A phenylalanine on one strand of the target, a SnoaL-like domain-containing protein from Sordariomycetes, lay where the first and third helices of a 65-residue minibinder met the site.

Target sequence: MEVPYLSVQDLLDYLRAFNSRDYAAQHAFYAPDIELVIPDPEIGTLVGSAGVMKHYNVVHADAEENVIPLVVLSDRGNVFLQMESYFRYLKATNQTVHGYTVVPGDVTKISCCALYELDKGNKMKRITCFLFKQEKLGQVDVEERIRDTESRAQPDLKL

Starting binder: DDDDSFERIIKQLFKAMKESDSPKVRKKAAAAKPKSLAEARKVMRELADILKEDGLDRRLLTAAV

Folding the sequences together gives this model.
């Protein structure tokens, strides 16, 4: 195996682990020195399973997150993901850029792309992500919105 | 080295960015012509700087994947 590879199904298994907060299964996909490149310069690059876990423990303390894949393309040691992610907030939080605040039950959707680079052992060595759209949805039925996103996805991407 | 182009991934990435709420992101994504994934990643980082200046909620930026 000279060219590293993860299948579309492998990436879906990774996303299932992420959405269920099965950190052991999620992190089994990671190289020991994985870099998660967050586009916010104040956060930058998170390194290793410990760095990733420390970050997501903070993020998920306030919200339930569900990532829904729309497009997955696997090609020669690289995987592309386009997805929408739903956050349902469990606590009020004052995440203010220009006065933005949430209350419990508020739902936000983000639209994001990610590029996954693999090492020779088919482990993720770098993830580069980019959020390009954000929608504050308010007090909506998140399961109904998840089904809407799923209806727009490529065939066979249901988690 | 045509295989290093990753044309299908790059096309889908920049197609997705055309749906951005930010006119600056849409304009830069339309003008960018990366020939490799390395170049595409550089554009992604530049687009992230644009979104930060436009006031996108940074905590949501960190919650993906």
């Amino acid at each position: 195996m000279e060219v590293p590879y993860l299948s579309v199904q492998d990436l879906l298994d990774y996303l299932r682990a992420f959405n269920s907060r099965d950190y052991a299964a999620q992190h089994a996909f990671y190289a020991p020195d994985i870099e998660l490149v967050i586009p916010d310069p104040e956060i930058g690059t998170l390194v290793g399973s410990a760095g990733v876990m420390k970050h997501y423990n903070v993020v998920h303390a306030d919200a339930e997150e569900n990532v829904i894949p729309l497009v997955v393309l696997s090609d020669r040691g690289n995987v592309f993901l386009q997805m929408e992610s739903y956050f349902r907030y469990l606590k009020a939080t004052n995440q203010t850029v220009h006065g933005y605040t949430v209350v419990p039950g508020d739902v936000t959707k983000i639209s994001c792309c990610a590029l996954y680079e693999l090492d020779k052992g088919n482990k993720m060595k770098r993830i580069t992500c980019f959020l390009f759209k954000q929608e504050k949805l308010g007090q909506v039925d998140v399961e109904e919105r998840i089904r809407d996103t799923e209806s727009r996805a490529q065939p066979d991407l249901k988690l | 080295d045509d295989d290093d182009s990753f044309e299908r991934i790059i096309k889908q990435l920049f197609k997705a960015m055309k749906e951005s709420d930010s006119p600056k992101v849409r304009k830069k994504a339309a003008a960018a012509k990366p020939k490799s994934l390395a170049e595409a990643r550089k554009v992604m980082r530049e687009l992230a700087d644009i979104l930060k200046e436009d006031g996108l909620d940074r905590r949501l930026l960190t919650a993906a994947v």

That residue, target Phe130, touched binder Met17, Met44, Leu47, Ala48 and Leu51, while the binder's C-terminal tail reached toward target Tyr14 and Tyr56. Every structure and outcome here was computed, and none was measured. Each step altered the reference, meaning the best design so far, and its substitutions were carried forward only where stated.

## Step 1: Leu13Ala and Leu60Lys

Binder Leu13, in helix 1, rested against target Phe80 and Cys113, and the tail's Leu60 against target Phe87, Thr108, Ile110 and Gln134. The pair amounted to a large downgrade in predicted binding. The binder shifted, Ala13 kept only target Phe80, and Lys60 merely grazed target Glu42 and Val97. Lost hydrophobic contact at either position could have been responsible.

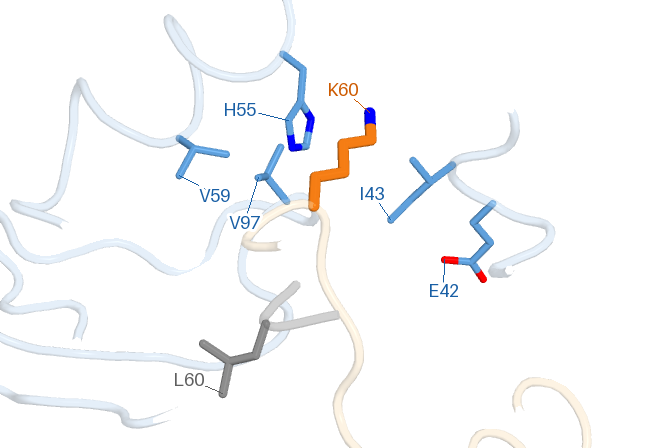
Leu60Lys near target Glu42, His55 and Val97, with the old side chain gray, the new one orange and target residues blue. Throughout, dashed lines are the polar contacts of just the one model drawn; the text goes by what most predictions agree on, which may be fewer bonds.

## Step 2: Met17Leu and Arg59Gly

Met17, in binder helix 1, touched target Phe130, and the tail's Arg59 touched target Gln95. Against the target, this variant was predicted to perform better, and it became the reference. In a shifted pose, Leu17 reached both target Phe130 and Phe132, while Gly59 made only glancing contacts. Leucine may have fitted the aromatic surface better, or glycine may have let the tail resettle.

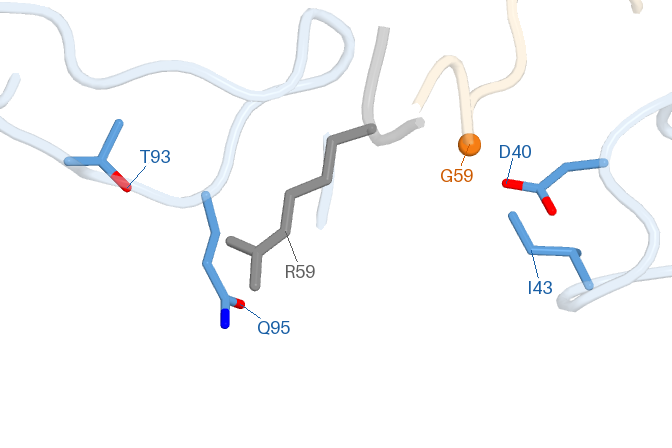
Arg59Gly near target Asp40, Ile43 and Gln95.

## Step 3: Ile10Thr and Lys52Glu

Binder Ile10 had no lasting target contact, whereas Lys52, in helix 3, formed a salt bridge with target Glu42. In predicted binding, the advantage went to the reference by a wide margin. The pose moved, Thr10 stayed off the target, and Glu52 lost the bridge. An acid probably suited this acidic target loop poorly, and threonine may also have destabilized helix 1.

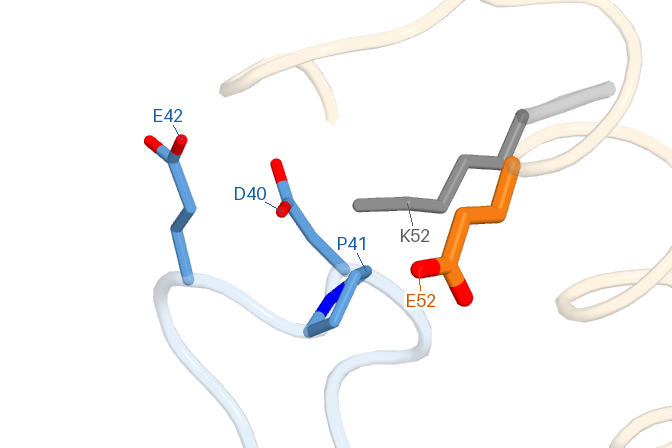
Lys52Glu beside target Asp40, Pro41 and Glu42.

## Step 4: Phe6Ile and Leu47Ile

Phe6, in binder helix 1, lay against target Asp75 and Arg76, and Leu47, in helix 3, against target Phe130. Following these substitutions, the binder was expected to bind much more weakly. In the altered pose, Ile6 retained target Asp75 but not Arg76, and Ile47 lost steady contact. Isoleucine branches close to the backbone and perhaps lacked the reach of either original residue.

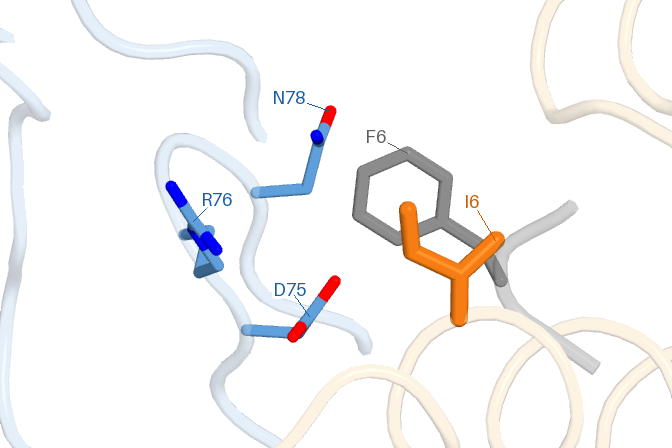
Phe6Ile beside target Asp75, Arg76 and Asn78.

## Step 5: Met44Phe and Ala64Leu

Met44, in binder helix 3, met target Thr128 and Cys129, while the tail's Ala64 brushed target Phe18 and Tyr56. The result was a large downgrade in modelled binding. Phe44 added target Phe130 and Leu64 found target Ile110 and Cys112, but the binder moved and its Lys52 salt bridge broke. The extra bulk may have fitted only by displacing other interactions.

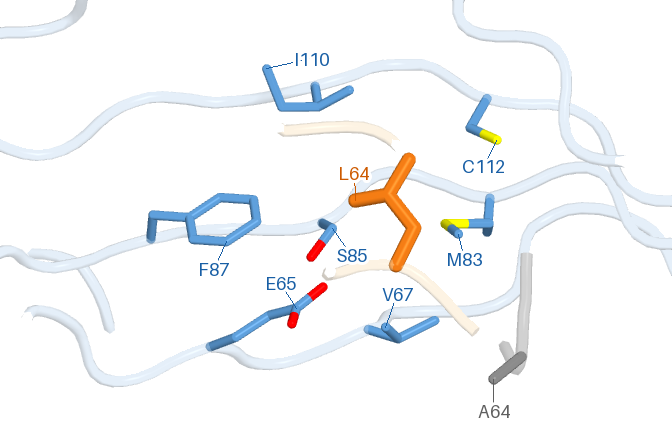
Ala64Leu among target Met83, Phe87, Ile110 and Cys112.

## Step 6: Ile9Arg and Leu60Phe

Ile9, in binder helix 1, covered target Leu73 and Phe80, and binder Leu60 now touched target His55 and Val97. The variant performed far worse than the reference in predicted binding. As the pose changed, Arg9 left target Phe80, although Phe60 nestled among target Tyr100, Ile110 and Leu131. Placing a charge on a hydrophobic patch plausibly cost more than any tail contacts repaid.

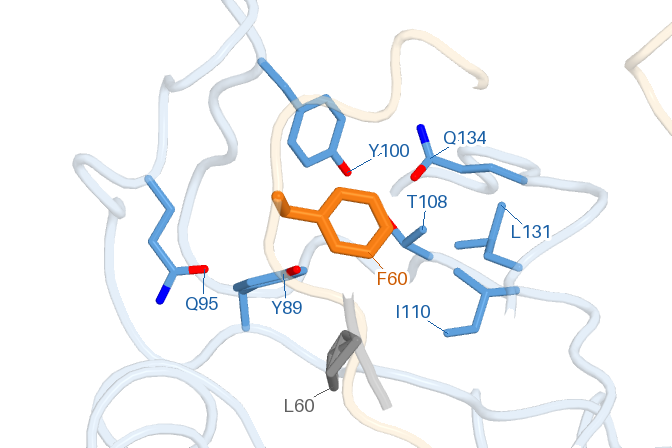
Leu60Phe among target Tyr100, Thr108, Ile110 and Leu131.

## Step 7: Leu17Trp and Lys52Asn

Binder Leu17 spanned target Phe130 and Phe132, and binder Lys52 paired with target Glu42. The comparison of computed binding favored the reference. Trp17 reached the same rings without gaining partners, Asn52 lost hold of the target, and binder Leu51 left target Phe130. The missing salt bridge and crowding by tryptophan were both plausible causes.

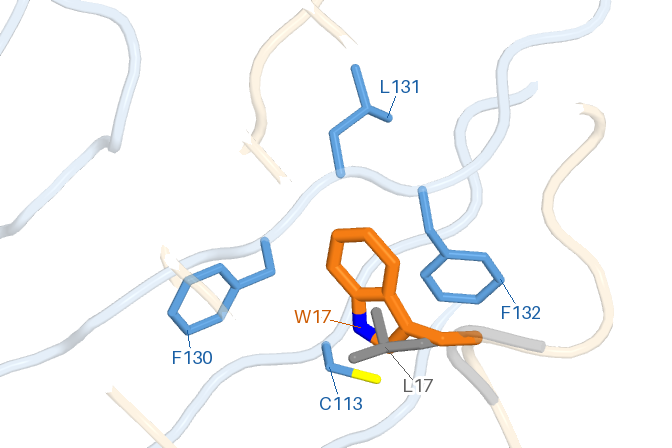
Leu17Trp beside target Cys113, Phe130 and Phe132.

## Step 8: Met44Lys and Ala63Ser

Binder Met44 lay on target Thr128 and Cys129, and the tail's Ala63 made a backbone hydrogen bond to target Tyr56. After these substitutions, predicted binding was weaker. Lys44 moved onto target Phe130, binder Leu47 lost that ring, and Ser63 lacked the hydrogen bond. Both polar replacements probably sat poorly in largely nonpolar surroundings.

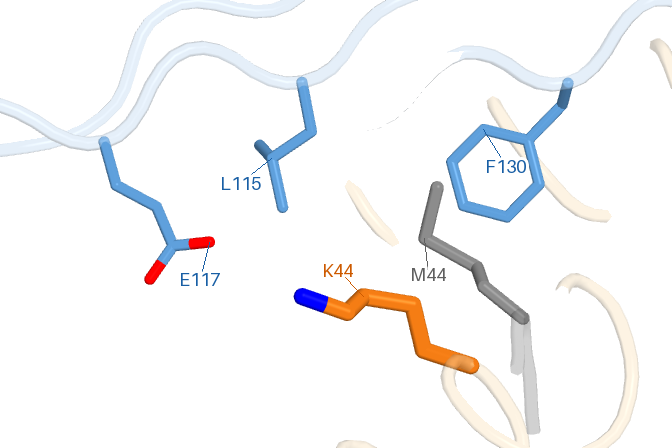
Met44Lys near target Leu115, Glu117 and Phe130.

## Step 9: Leu17Pro and Leu60Ile

Binder Leu17 contacted target Phe130 and Phe132, and binder Leu60 contacted target His55 and Val97. This pair counted as a severe downgrade to predicted binding. Pro17 still touched both rings and Ile60 met target Leu131, but the pose shifted and binder Asp21 lost its backbone hydrogen bond with target Phe132. Proline, which lacks the amide hydrogen that helices rely on, may have distorted helix 1.

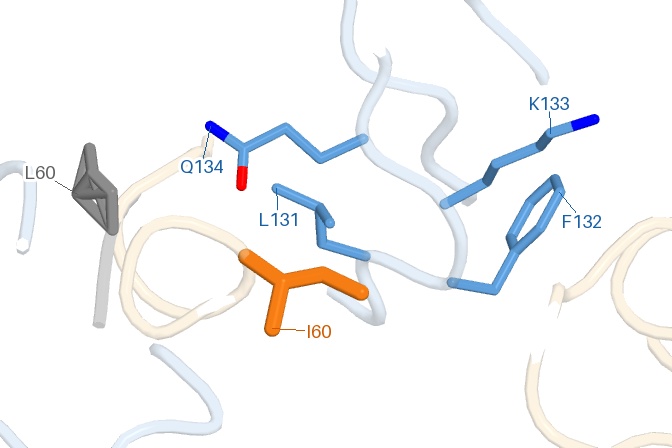
Leu60Ile near target Leu131, Phe132 and Gln134.

## Step 10: Asp3Ser and Arg41Glu

Binder Asp3 hydrogen-bonded through its backbone to target Arg76. Arg41, in binder helix 3, formed a hydrogen bond with target Asn78 and a salt bridge with target Glu117. Against the target, the variant was predicted to fare far worse than the reference. The binder shifted, Ser3 disengaged, and Glu41 sat near the like charge of target Glu117. A new bridge to target Arg126 apparently failed to compensate.

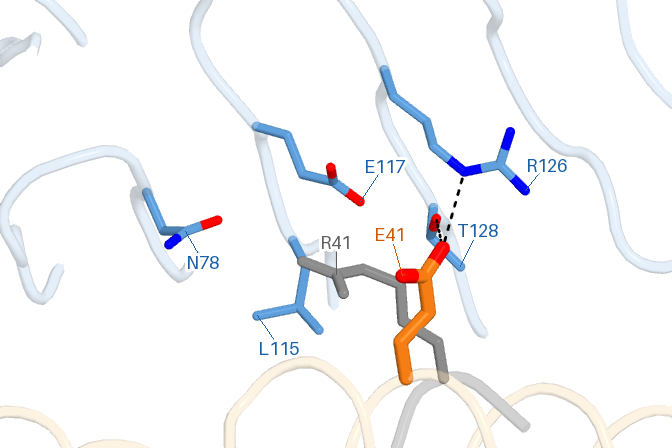
Arg41Glu among target Asn78, Glu117, Arg126 and Thr128.

## Step 11: Phe6Gln and Leu61Asn

Binder Phe6 leaned on target Asp75 and Arg76, while the tail's Leu61 had no consistent partner. The reference held the advantage in predicted binding. Gln6 only skimmed target Asp75, and Asn61 hardly reached target Asp40 and Val97. Together with step 4, this suggested that the broad ring at position 6 was useful, though neither step isolated it.

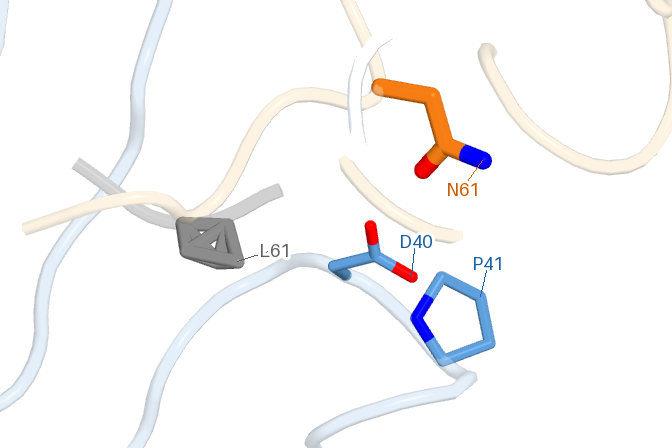
Leu61Asn near target Asp40 and Pro41.

## Step 12: Val25His and Ala64Ile

Val25, in binder helix 2, lightly touched target Phe130, as binder Ala64 did target Phe18 and Tyr56. Following the change, the binder was predicted to bind far more weakly. His25 settled against target Phe130 while binder Ala48 and Leu51 lost it, and Ile64 met target Pro39 and Tyr56. Histidine may have crowded helix 3 away from the ring, and bulk at position 64 was again suspect.

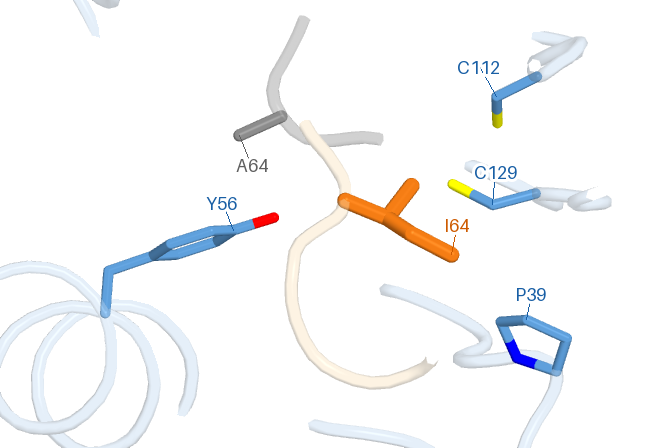
Ala64Ile among target Pro39, Tyr56, Cys112 and Cys129.

## Step 13: Leu51Arg and Leu61Pro

Leu51, in binder helix 3, bordered target Phe130, and binder Leu61 made no stable contact. The pair was an upgrade to predicted binding and gave the new reference. Arg51 lay along target Leu131 and Phe132, hydrogen-bonding to the latter's backbone, while Pro61 met target Phe87. Arginine's long stem and polar tip probably suited this strand, and proline may have stiffened the tail, but their contributions were not separated.

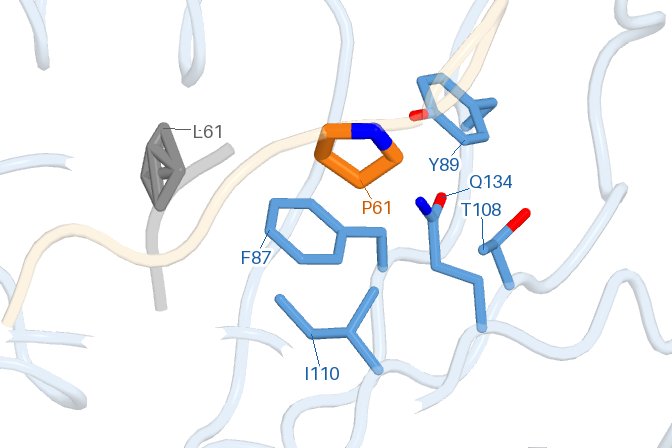
Leu61Pro near target Phe87, Tyr89 and Ile110.

## Step 14: Ile9Gly and Ala16Asp

In binder helix 1, Ile9 sat on target Leu73 and Phe80, and Ala16 on target Gln82 and Phe132. The variant's computed binding fell far below that of the reference. Gly9 lost both partners, Asp16 hydrogen-bonded to target Gln82 but approached target Glu84, and the binder moved. Lost hydrophobic contact, a loosened helix and charge repulsion could each have contributed.

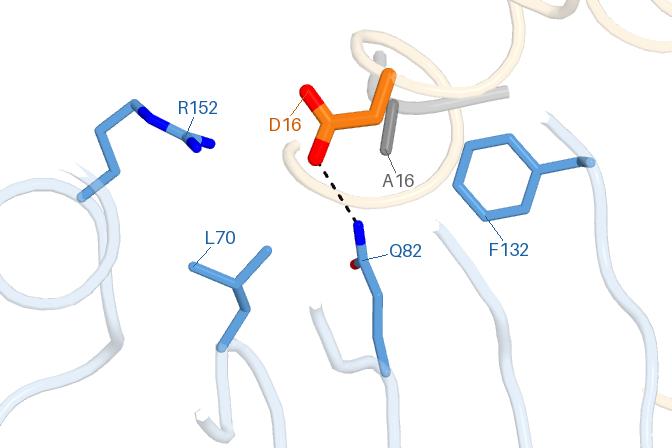
Ala16Asp near target Gln82, Phe132 and Arg152.

## Step 15: Ala40Leu and Asp57Phe

Ala40, in binder helix 3, had no persistent target contact, and the tail's Asp57 grazed target Leu131. Predicted binding strongly favored the reference. Leu40 brushed target Leu115 and Phe57 met target Gln134, while binder Phe6 lost target Asp75, Arg76 and Asn78. The contacts at the substituted positions did not explain so large a loss.

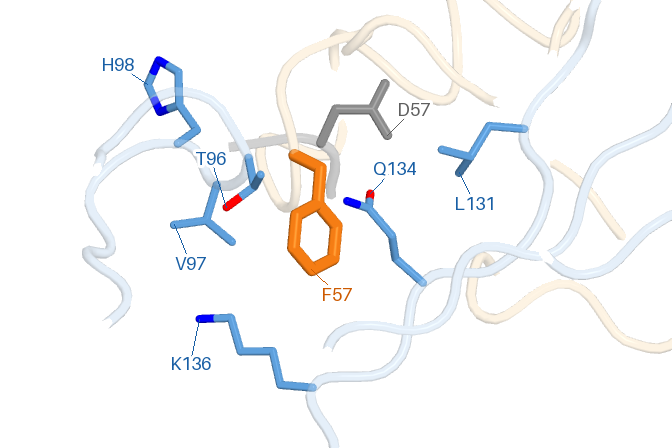
Asp57Phe near target Val97, Leu131 and Gln134.

## Step 16: Ala40Leu and Met44Ala

Binder Ala40 still lacked a partner, while Met44, a helical turn away, touched target Leu115, Thr128 and Phe130. With these substitutions, the binder was expected to bind about as strongly as before, and the reference stood. Ala44 kept only target Phe130, and Leu40 skimmed target Leu115 and Phe130, perhaps filling some of the vacated space. The tie cast suspicion on Asp57Phe in step 15, although Leu40 might have been tolerated only beside a smaller residue 44.

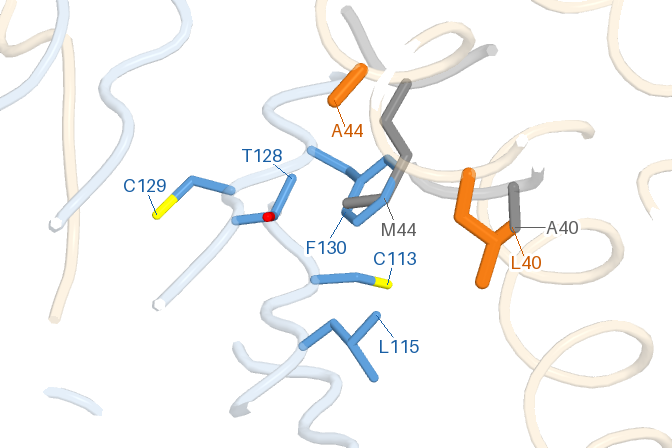
Met44Ala and Ala40Leu near target Leu115, Thr128 and Phe130.

## What the target wants from a binder

The best design came from step 13 and carried Met17Leu, Leu51Arg, Arg59Gly and Leu61Pro. It was predicted to bind better than the starting design, with a confidently modelled interface.

Final binder: DDDDSFERIIKQLFKALKESDSPKVRKKAAAAKPKSLAEARKVMRELADIRKEDGLDRGLPTAAV

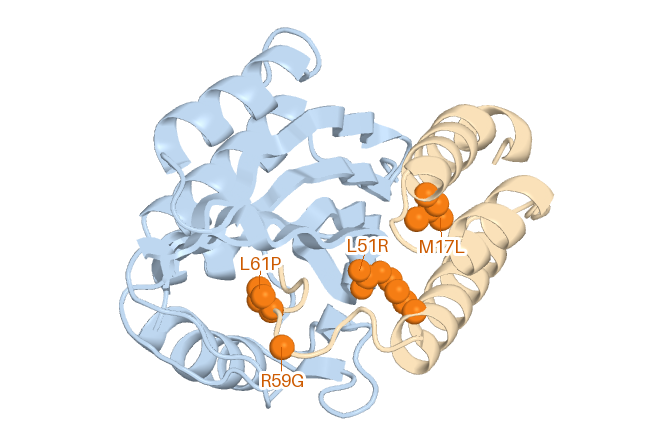
The final complex, with the target pale blue, the binder pale orange and side chains that differ from the start as orange spheres.

Because substitutions came in pairs, preferences at single positions remained inferences. The predictions favored a hydrophobic face on binder helix 1: an aromatic ring at position 6, aliphatic side chains at 9 and 13 against target Phe80, alanine at 16, and leucine at 17 across target Phe130 and Phe132. On helix 3, they favored Met44 and Leu47 beside target Phe130, although alanine served at 44 when accompanied by Leu40.

Around this core, the predictions favored basic binder residues: Arg41 for target Glu117, Lys52 for the target loop bearing Asp40 and Glu42, and Arg51 for the backbone of target Phe132. The tail did best with Gly59, Leu60, Pro61 and alanines at 63 and 64. The predictions argued against charges on the hydrophobic face, acids near target acids, proline or glycine within helix 1, and bulkier side chains at binder positions 17, 25, 44 and 64, where added size came with lost contacts elsewhere.